Interviewer: The target is the prophage maintenance system killer protein from Pseudomonadota, and the binder is a nanobody. Residues are numbered sequentially along each chain.
Target sequence: MIDDELVALIHQTVLADEAGLKGRADMARLDGALSRIANWRQYENLEDIYEIAALYAQAIAKAHAFPDGNKRTALLTMLTYLDLQGISIAADQGLDDLIVSLAAGETDFKQLAETLRRLDKE
Starting nanobody, the first parent sequence: QVQLVESGGGLVQAGGSLRLSCAASGYTDNIGIMGWFRQAPGKEREGVAAMNLRSGFLLYADSVKGRFTISRDKGKNTVYLQMDSLKPEDTATYYCAAYEWFGFDYSVWHWGQGTQVTVSS

A model of the two together, with the target as the first chain:
Amino acid sequence: MIDDELVALIHQTVLADEAGLKGRADMARLDGALSRIANWRQYENLEDIYEIAALYAQAIAKAHAFPDGNKRTALLTMLTYLDLQGISIAADQGLDDLIVSLAAGETDFKQLAETLRRLDKE
Amino acid sequence: QVQLVESGGGLVQAGGSLRLSCAASGYTDNIGIMGWFRQAPGKEREGVAAMNLRSGFLLYADSVKGRFTISRDKGKNTVYLQMDSLKPEDTATYYCAAYEWFGFDYSVWHWGQGTQVTVSS
């Protein structure tokens, strides 16, 4: 389980590279999002690493825990999870647009997971 | 078990430099990230810099980007923090940290005992 301290550091890295509103994380919202991920995994018995990674992206992109950089933080957290599992997917694979669609509710994390699986096998 | 030993802290004037070292012993294949956190008196602990040991991807707090550089010794589980252009606001206890990952549900940060960095104006 990726913890809130690691997500907060990822977000700080995003802030260093972007123009925009700077500010501290809303740690209560972040902890809430991470707790929902843990609960979802348990109730649904999720074991698919691509689905779990995409769930991180969905939860963080929708949590609004940061003044700015939520979608990019969601992307990097997802990729960090996969990397800890031994799977490397480059950040420049067009995943930004999928995170936007996910945050808007136009797609779900399972659709994103299928894209991740395809990119890993390529 | 994993033990982390920091070195390199001290007193320095503003604008100066320090280099912190962190040597890990008891390393397992499950250490995925190493780096530094810091805590100033009266403040919450905050992340400073970290390295993903598998990908080499670097993480930096916004407040230190461009001034601090994290690196590693490829032959050893040792990470370094080069701290340049130090400011009084960088005064804190610096803790080495290692993120152990067993996949699925288990992950934990391992912490060193800390090294003091004091930046005088």
Every structure and outcome discussed here is a computer model's prediction, and none has been tested in the laboratory. The first mutant carries Ser55Leu, in CDR2. What happens when that small polar residue becomes a larger greasy one?

Designer: Predicted binding is greatly reduced, so Ser55 stays. In the parent sequence it only grazes the target's Asp83. With Leu55 the model no longer settles on a confident placement, so there are no new contacts to read. A likely reason is that a bulky nonpolar side chain suits a spot beside an acidic residue poorly.

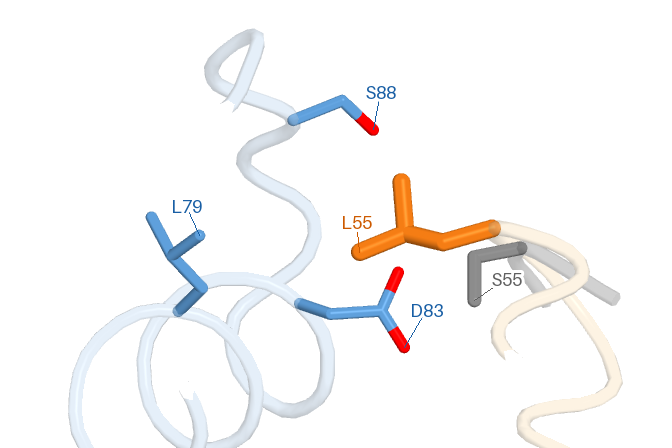
Close-up of Ser55Leu, with the old side chain in gray, the new one in orange and target residues Leu79, Asp83 and Ser88 in blue. Each close-up shows one of several predicted models, with close polar atoms joined by dashes; the discussion ignores those that don't recur across predictions.

Interviewer: Next, Tyr99Ala, in CDR3. This change removes the whole aromatic side chain. How does it fare?

Designer: It is predicted to bind far worse, and Tyr99 is kept. The tyrosine side chain hydrogen-bonds to the backbone of the target's Met1 and Asp3, while also packing against Leu6 and Leu84. Alanine can offer neither the hydrogen bonds nor the broad packing surface, which probably explains why the confident pose disappears.

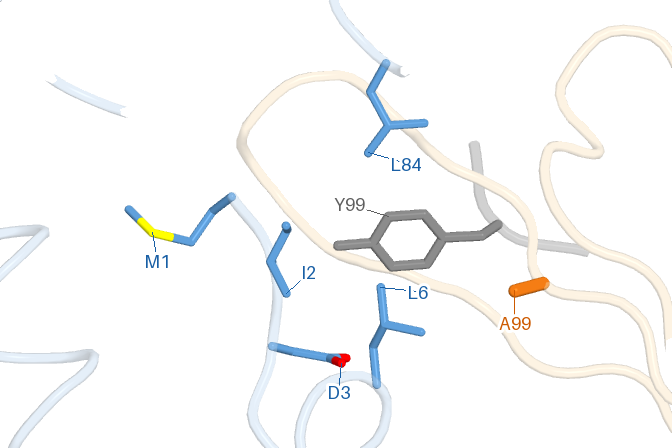
Close-up of Tyr99Ala, with target residues Met1, Ile2, Asp3, Leu6 and Leu84.

Interviewer: Back in CDR2, Ser55Lys puts a long, positively charged side chain at position 55. What is the result?

Designer: This mutant is expected to be a much weaker binder, and the parent sequence is unchanged. Serine's light contact is with Asp83, so a positive charge might look attractive there. Yet the model finds no reliable pose for Lys55. Since leucine fails here too, side-chain size may matter more than charge at this position.

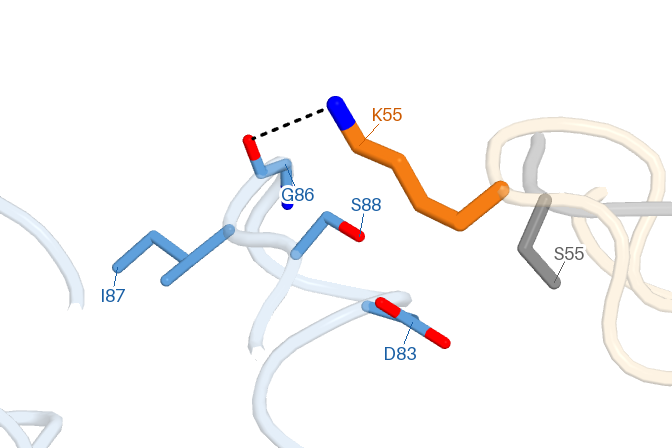
Close-up of Ser55Lys, with target residues Asp83, Gly86, Ile87 and Ser88.

Interviewer: Tyr99Asn is a different change at the CDR3 tyrosine: smaller, but still polar. Does that alter the picture?

Designer: It is predicted to weaken binding by a large margin, so Tyr99 remains. Asparagine can still form hydrogen bonds, but it has no aromatic ring to cover Leu6 and Leu84 as tyrosine does. Again the predicted pose is lost. With alanine failing as well, the ring seems important, and polarity alone doesn't replace it.

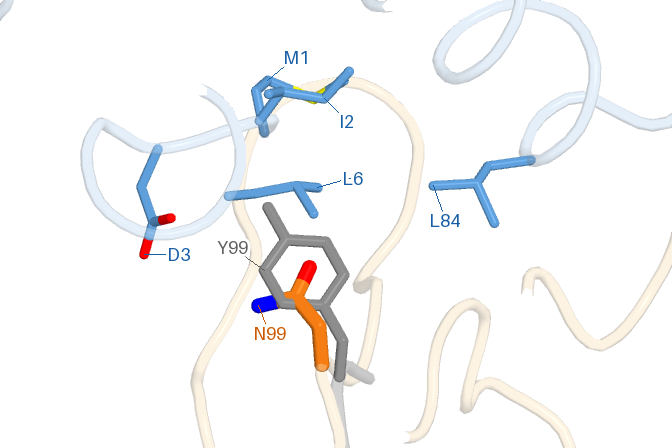
Close-up of Tyr99Asn, with target residues Met1, Ile2, Asp3, Leu6 and Leu84.

Interviewer: Asp105Ile, also in CDR3, swaps an acidic side chain for a branched nonpolar one. What does the model say?

Designer: The change is expected to hurt badly, and Asp105 is retained. In the parent sequence, this aspartate forms a salt bridge with the target's Arg41. Isoleucine carries no charge, so it can't make that pairing, and the mutant has no confident placement on the target. Leaving Arg41 without its acidic partner is the simplest explanation.

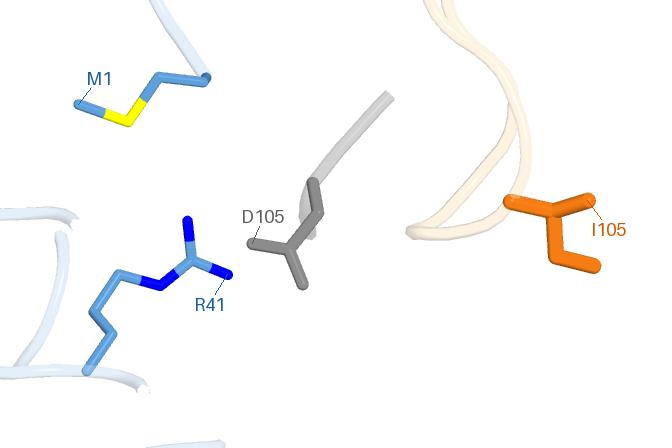
Close-up of Asp105Ile, with the mutant laid onto the parent's pose and target residues Met1 and Arg41 shown.

Interviewer: In CDR1, Gly32Val adds a compact nonpolar side chain where there was none. How does this mutant do?

Designer: Predicted binding is reduced, though less drastically, and Gly32 stays. The pose survives, and Val32 packs against the target's Leu84, which glycine only brushes. Elsewhere, Glu44 gains a salt bridge with Arg24, Arg54 a hydrogen bond to the Leu84 backbone, and Ser55 one to Asp83. Against that, Phe37 loses its packing on Glu5, Leu59 its packing on Ile10, and Tyr60 its paired backbone hydrogen bonds with Thr13. The added bulk may shift the nanobody slightly, but this mixed balance doesn't settle the cause.

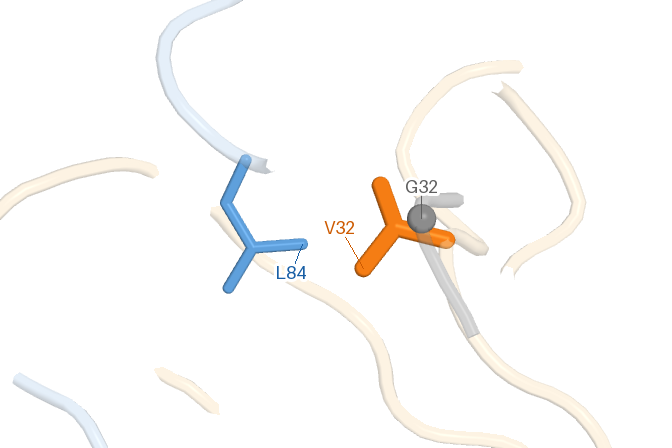
Close-up of Gly32Val, with target residue Leu84.

Interviewer: Phe57Met is a CDR2 change from an aromatic ring to a flexible nonpolar chain. Is that tolerated?

Designer: It is predicted to bind worse, so the parent sequence keeps Phe57. The phenylalanine makes only slight contact with the target's Leu76, and the methionine version yields no trustworthy pose. Losing the rigid ring may matter, but so small a starting contact doesn't really explain the result.

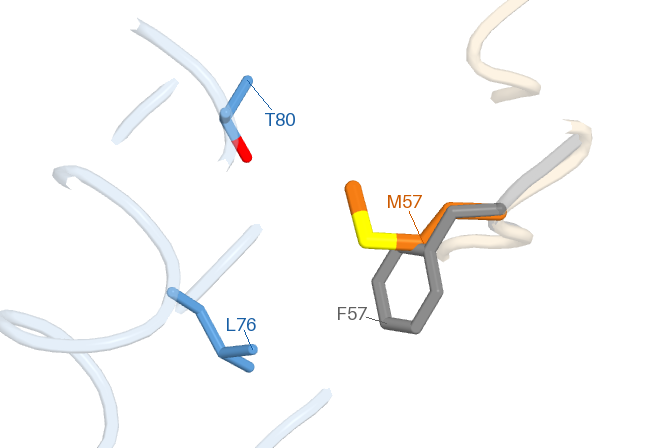
Close-up of Phe57Met, with target residues Leu76 and Thr80.

Interviewer: Phe104Tyr, in CDR3, keeps the ring and adds a hydroxyl group. What follows from that?

Designer: This mutant is expected to be a far weaker binder, and Phe104 is kept. Position 104 holds the target through its backbone, with paired hydrogen bonds to Met1 and another to Arg41. Tyrosine has the same kind of backbone, yet the confident pose vanishes. The extra polar group may be unwelcome here, although the recorded contacts don't show why.

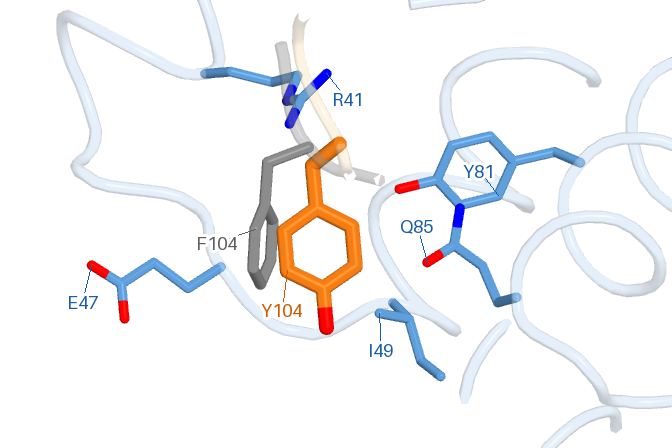
Close-up of Phe104Tyr, with target residues Arg41, Glu47, Ile49, Tyr81 and Gln85.

Interviewer: Ser55Tyr brings an aromatic side chain with a hydroxyl to position 55 in CDR2. Where does it land?

Designer: It is predicted to weaken binding severely, so serine remains. Its light touch on Asp83 gives way to a mutant the model can't place with confidence. Tyrosine keeps a hydroxyl, as serine has, but is much larger. Leucine, lysine and tyrosine share that extra size, which makes crowding a reasonable inference.

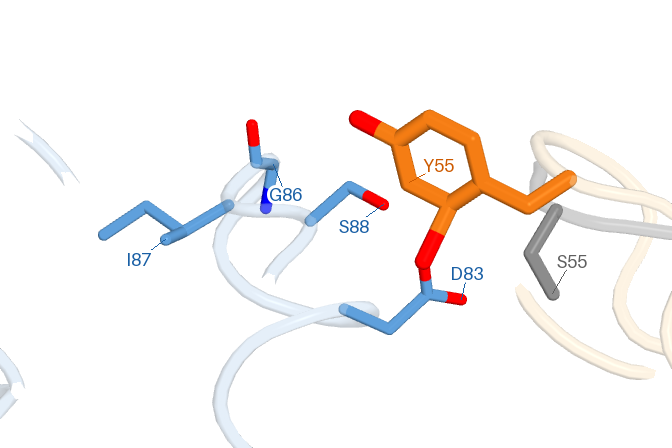
Close-up of Ser55Tyr, with target residues Asp83, Gly86, Ile87 and Ser88.

Interviewer: Trp101Val, in CDR3, trades the largest side chain for a small nonpolar one. What becomes of the interface?

Designer: Predicted binding is improved, and Val101 enters the parent sequence. Tryptophan packs on the target's Met1, Ile2, Tyr81, Leu84 and Gln85; valine keeps only Met1 and Leu84. Nearby, the Gly103 backbone gains a hydrogen bond to Gln85, the Phe104 backbone gains one to Tyr81, and Ser107 packs on Met1. Phe104 gives up its paired backbone bonds with Met1. Perhaps the smaller side chain lets the loop settle differently, with the new contacts outweighing the lost packing.

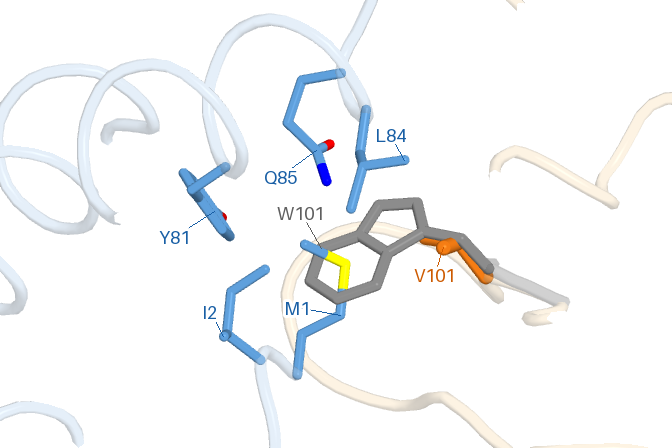
Close-up of Trp101Val, with target residues Met1, Ile2, Tyr81, Leu84 and Gln85.

Interviewer: On that new parent sequence, Phe104Ile replaces the CDR3 ring with a branched aliphatic chain. What is its effect?

Designer: It is predicted to strengthen binding, so Ile104 is carried forward. Phe104 now packs on Glu47 and Ile52, with backbone hydrogen bonds to Arg41 and Tyr81. Isoleucine keeps the packing and the Tyr81 bond, adds contact with Ile49, and loses the Arg41 bond. Asp105 also comes to pack on Arg41. A compact nonpolar side chain plausibly suits the two target isoleucines, consistent with the poor result for the more polar tyrosine.

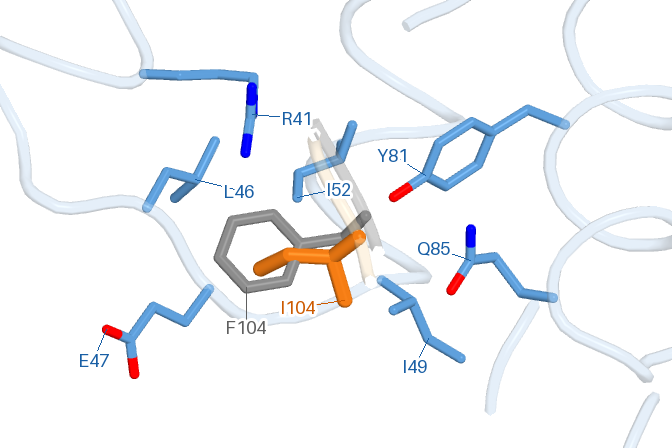
Close-up of Phe104Ile, with target residues Arg41, Leu46, Glu47, Ile49, Ile52, Tyr81 and Gln85.

Interviewer: Asn52Leu, in CDR2, turns a polar side chain into a nonpolar one. How does it compare with the updated parent sequence?

Designer: The mutant is predicted to bind better, and Leu52 joins the parent sequence. Asparagine's hydrogen bond to the target's Asp83 is lost, but leucine packs on both Thr80 and Asp83. Ser55 now hydrogen-bonds to Asp83, so that acidic residue still has a polar partner. The extra nonpolar contact may be worth more than the bond it replaces.

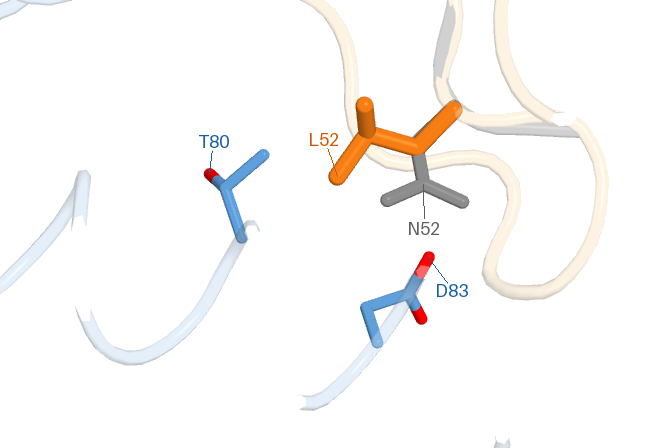
Close-up of Asn52Leu, with target residues Thr80 and Asp83.

Interviewer: Ser55Tyr is now made on this changed parent sequence. Does the new background matter?

Designer: Predicted binding is still reduced, though not as heavily as before, and Ser55 stays. This time a pose remains for comparison. Serine's hydrogen bond to Asp83 is replaced by faint contact with Asp83 and Ser88, and neighboring Arg54 loses its salt bridge with Asp83. The larger side chain probably disturbs how the loop meets that acidic residue.

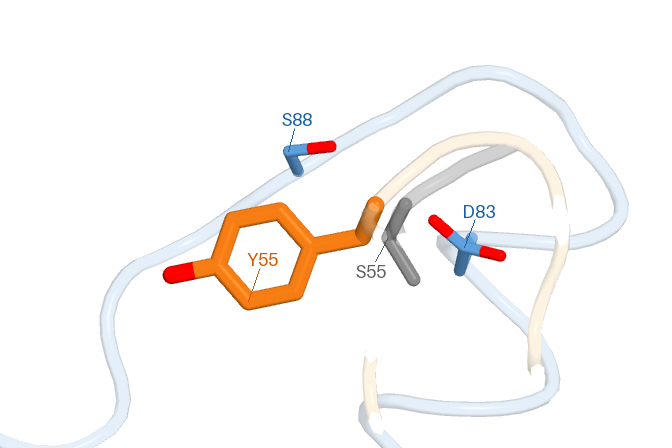
Close-up of Ser55Tyr on the updated parent sequence, with target residues Asp83 and Ser88.

Interviewer: Gly103Phe puts a large aromatic side chain on a CDR3 glycine. What is the outcome?

Designer: It is expected to hurt binding greatly, so Gly103 is retained. The glycine backbone hydrogen-bonds to the target's Gln85, whereas Phe103 has no lasting contact with the target. Further away, Arg54 loses its salt bridge with Asp83, Asp62 loses the one with Lys22, and Ile104 no longer packs on Glu47. A bulky side chain probably doesn't fit the loop shape that the glycine allows.

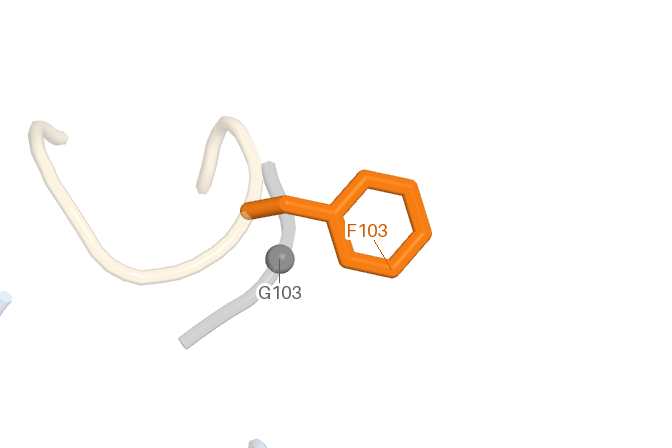
Close-up of Gly103Phe, where no target residue lies close enough to be drawn.

Interviewer: And Gly103Asn, a smaller and polar replacement at the same position?

Designer: This one is predicted to bind worse, by less than the phenylalanine mutant, and the parent sequence again keeps Gly103. Asn103 also loses the backbone bond to Gln85 and finds no stable substitute. Trp109 gains packing on Leu6, but Phe57 loses Leu76 and Ile104 loses Ile49. Both replacements add a side chain, so glycine's lack of one may be what this position needs.

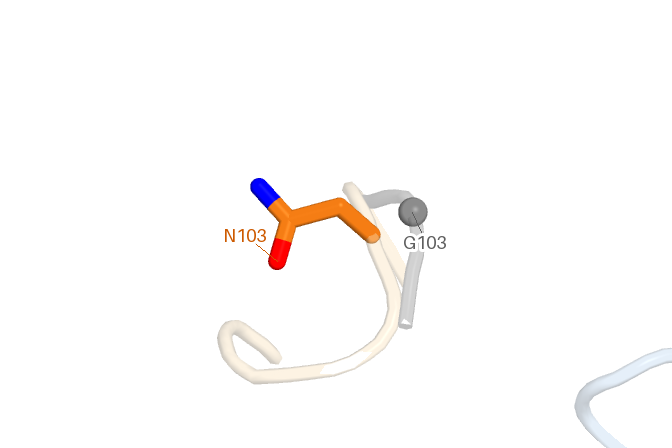
Close-up of Gly103Asn, where no target residue lies close enough to be drawn.

Interviewer: Which sequence comes out best overall?

Designer: The one combining Trp101Val, Phe104Ile and Asn52Leu. It is predicted to bind far better than the starting nanobody, with a confident modelled interface.
Final sequence: QVQLVESGGGLVQAGGSLRLSCAASGYTDNIGIMGWFRQAPGKEREGVAAMLLRSGFLLYADSVKGRFTISRDKGKNTVYLQMDSLKPEDTATYYCAAYEVFGIDYSVWHWGQGTQVTVSS

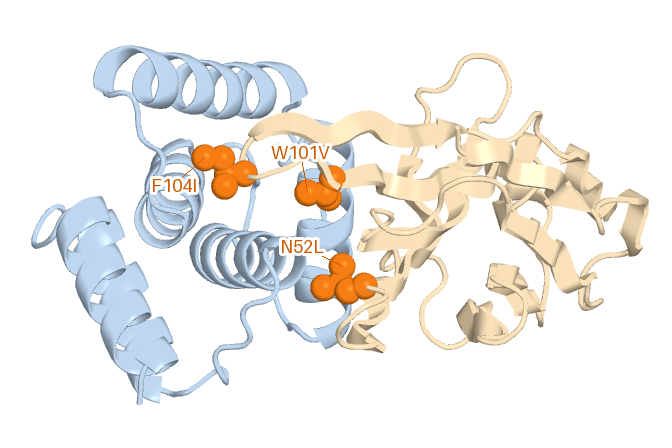
The whole final complex, with the target in pale blue, the nanobody in pale orange and the side chains that differ from the start as orange spheres.

Interviewer: So what does this target want from a binder?

Designer: The predictions favor a CDR3 that combines an aromatic anchor, an acidic residue and compact nonpolar side chains. Tyr99 should keep its ring and its hydrogen-bonding ability near Met1, Leu6 and Leu84. Asp105 should stay acidic to pair with Arg41, though only isoleucine was tried there. Position 104 favors isoleucine beside Ile49 and Ile52, while tyrosine is best avoided. Valine is preferred to tryptophan at 101, and Gly103 is best left without a side chain.

In CDR2, leucine at 52 is favored against Thr80 and Asp83, while Ser55 should stay small and Arg54 is worth keeping for its salt bridge with Asp83. Phe57 is better than methionine, for reasons that remain unclear. In CDR1, Gly32 is preferred to valine, even though valine gains a contact.

The framework contributes too: Arg45 pairs with Glu5, Asp62 with Lys22 and Lys65 with Asp17. Those residues were never varied, so their importance is inferred from contacts alone. The broader lesson is to match charges, fill greasy patches with compact side chains, and avoid adding bulk where the loops sit close. One more contact doesn't guarantee stronger predicted binding.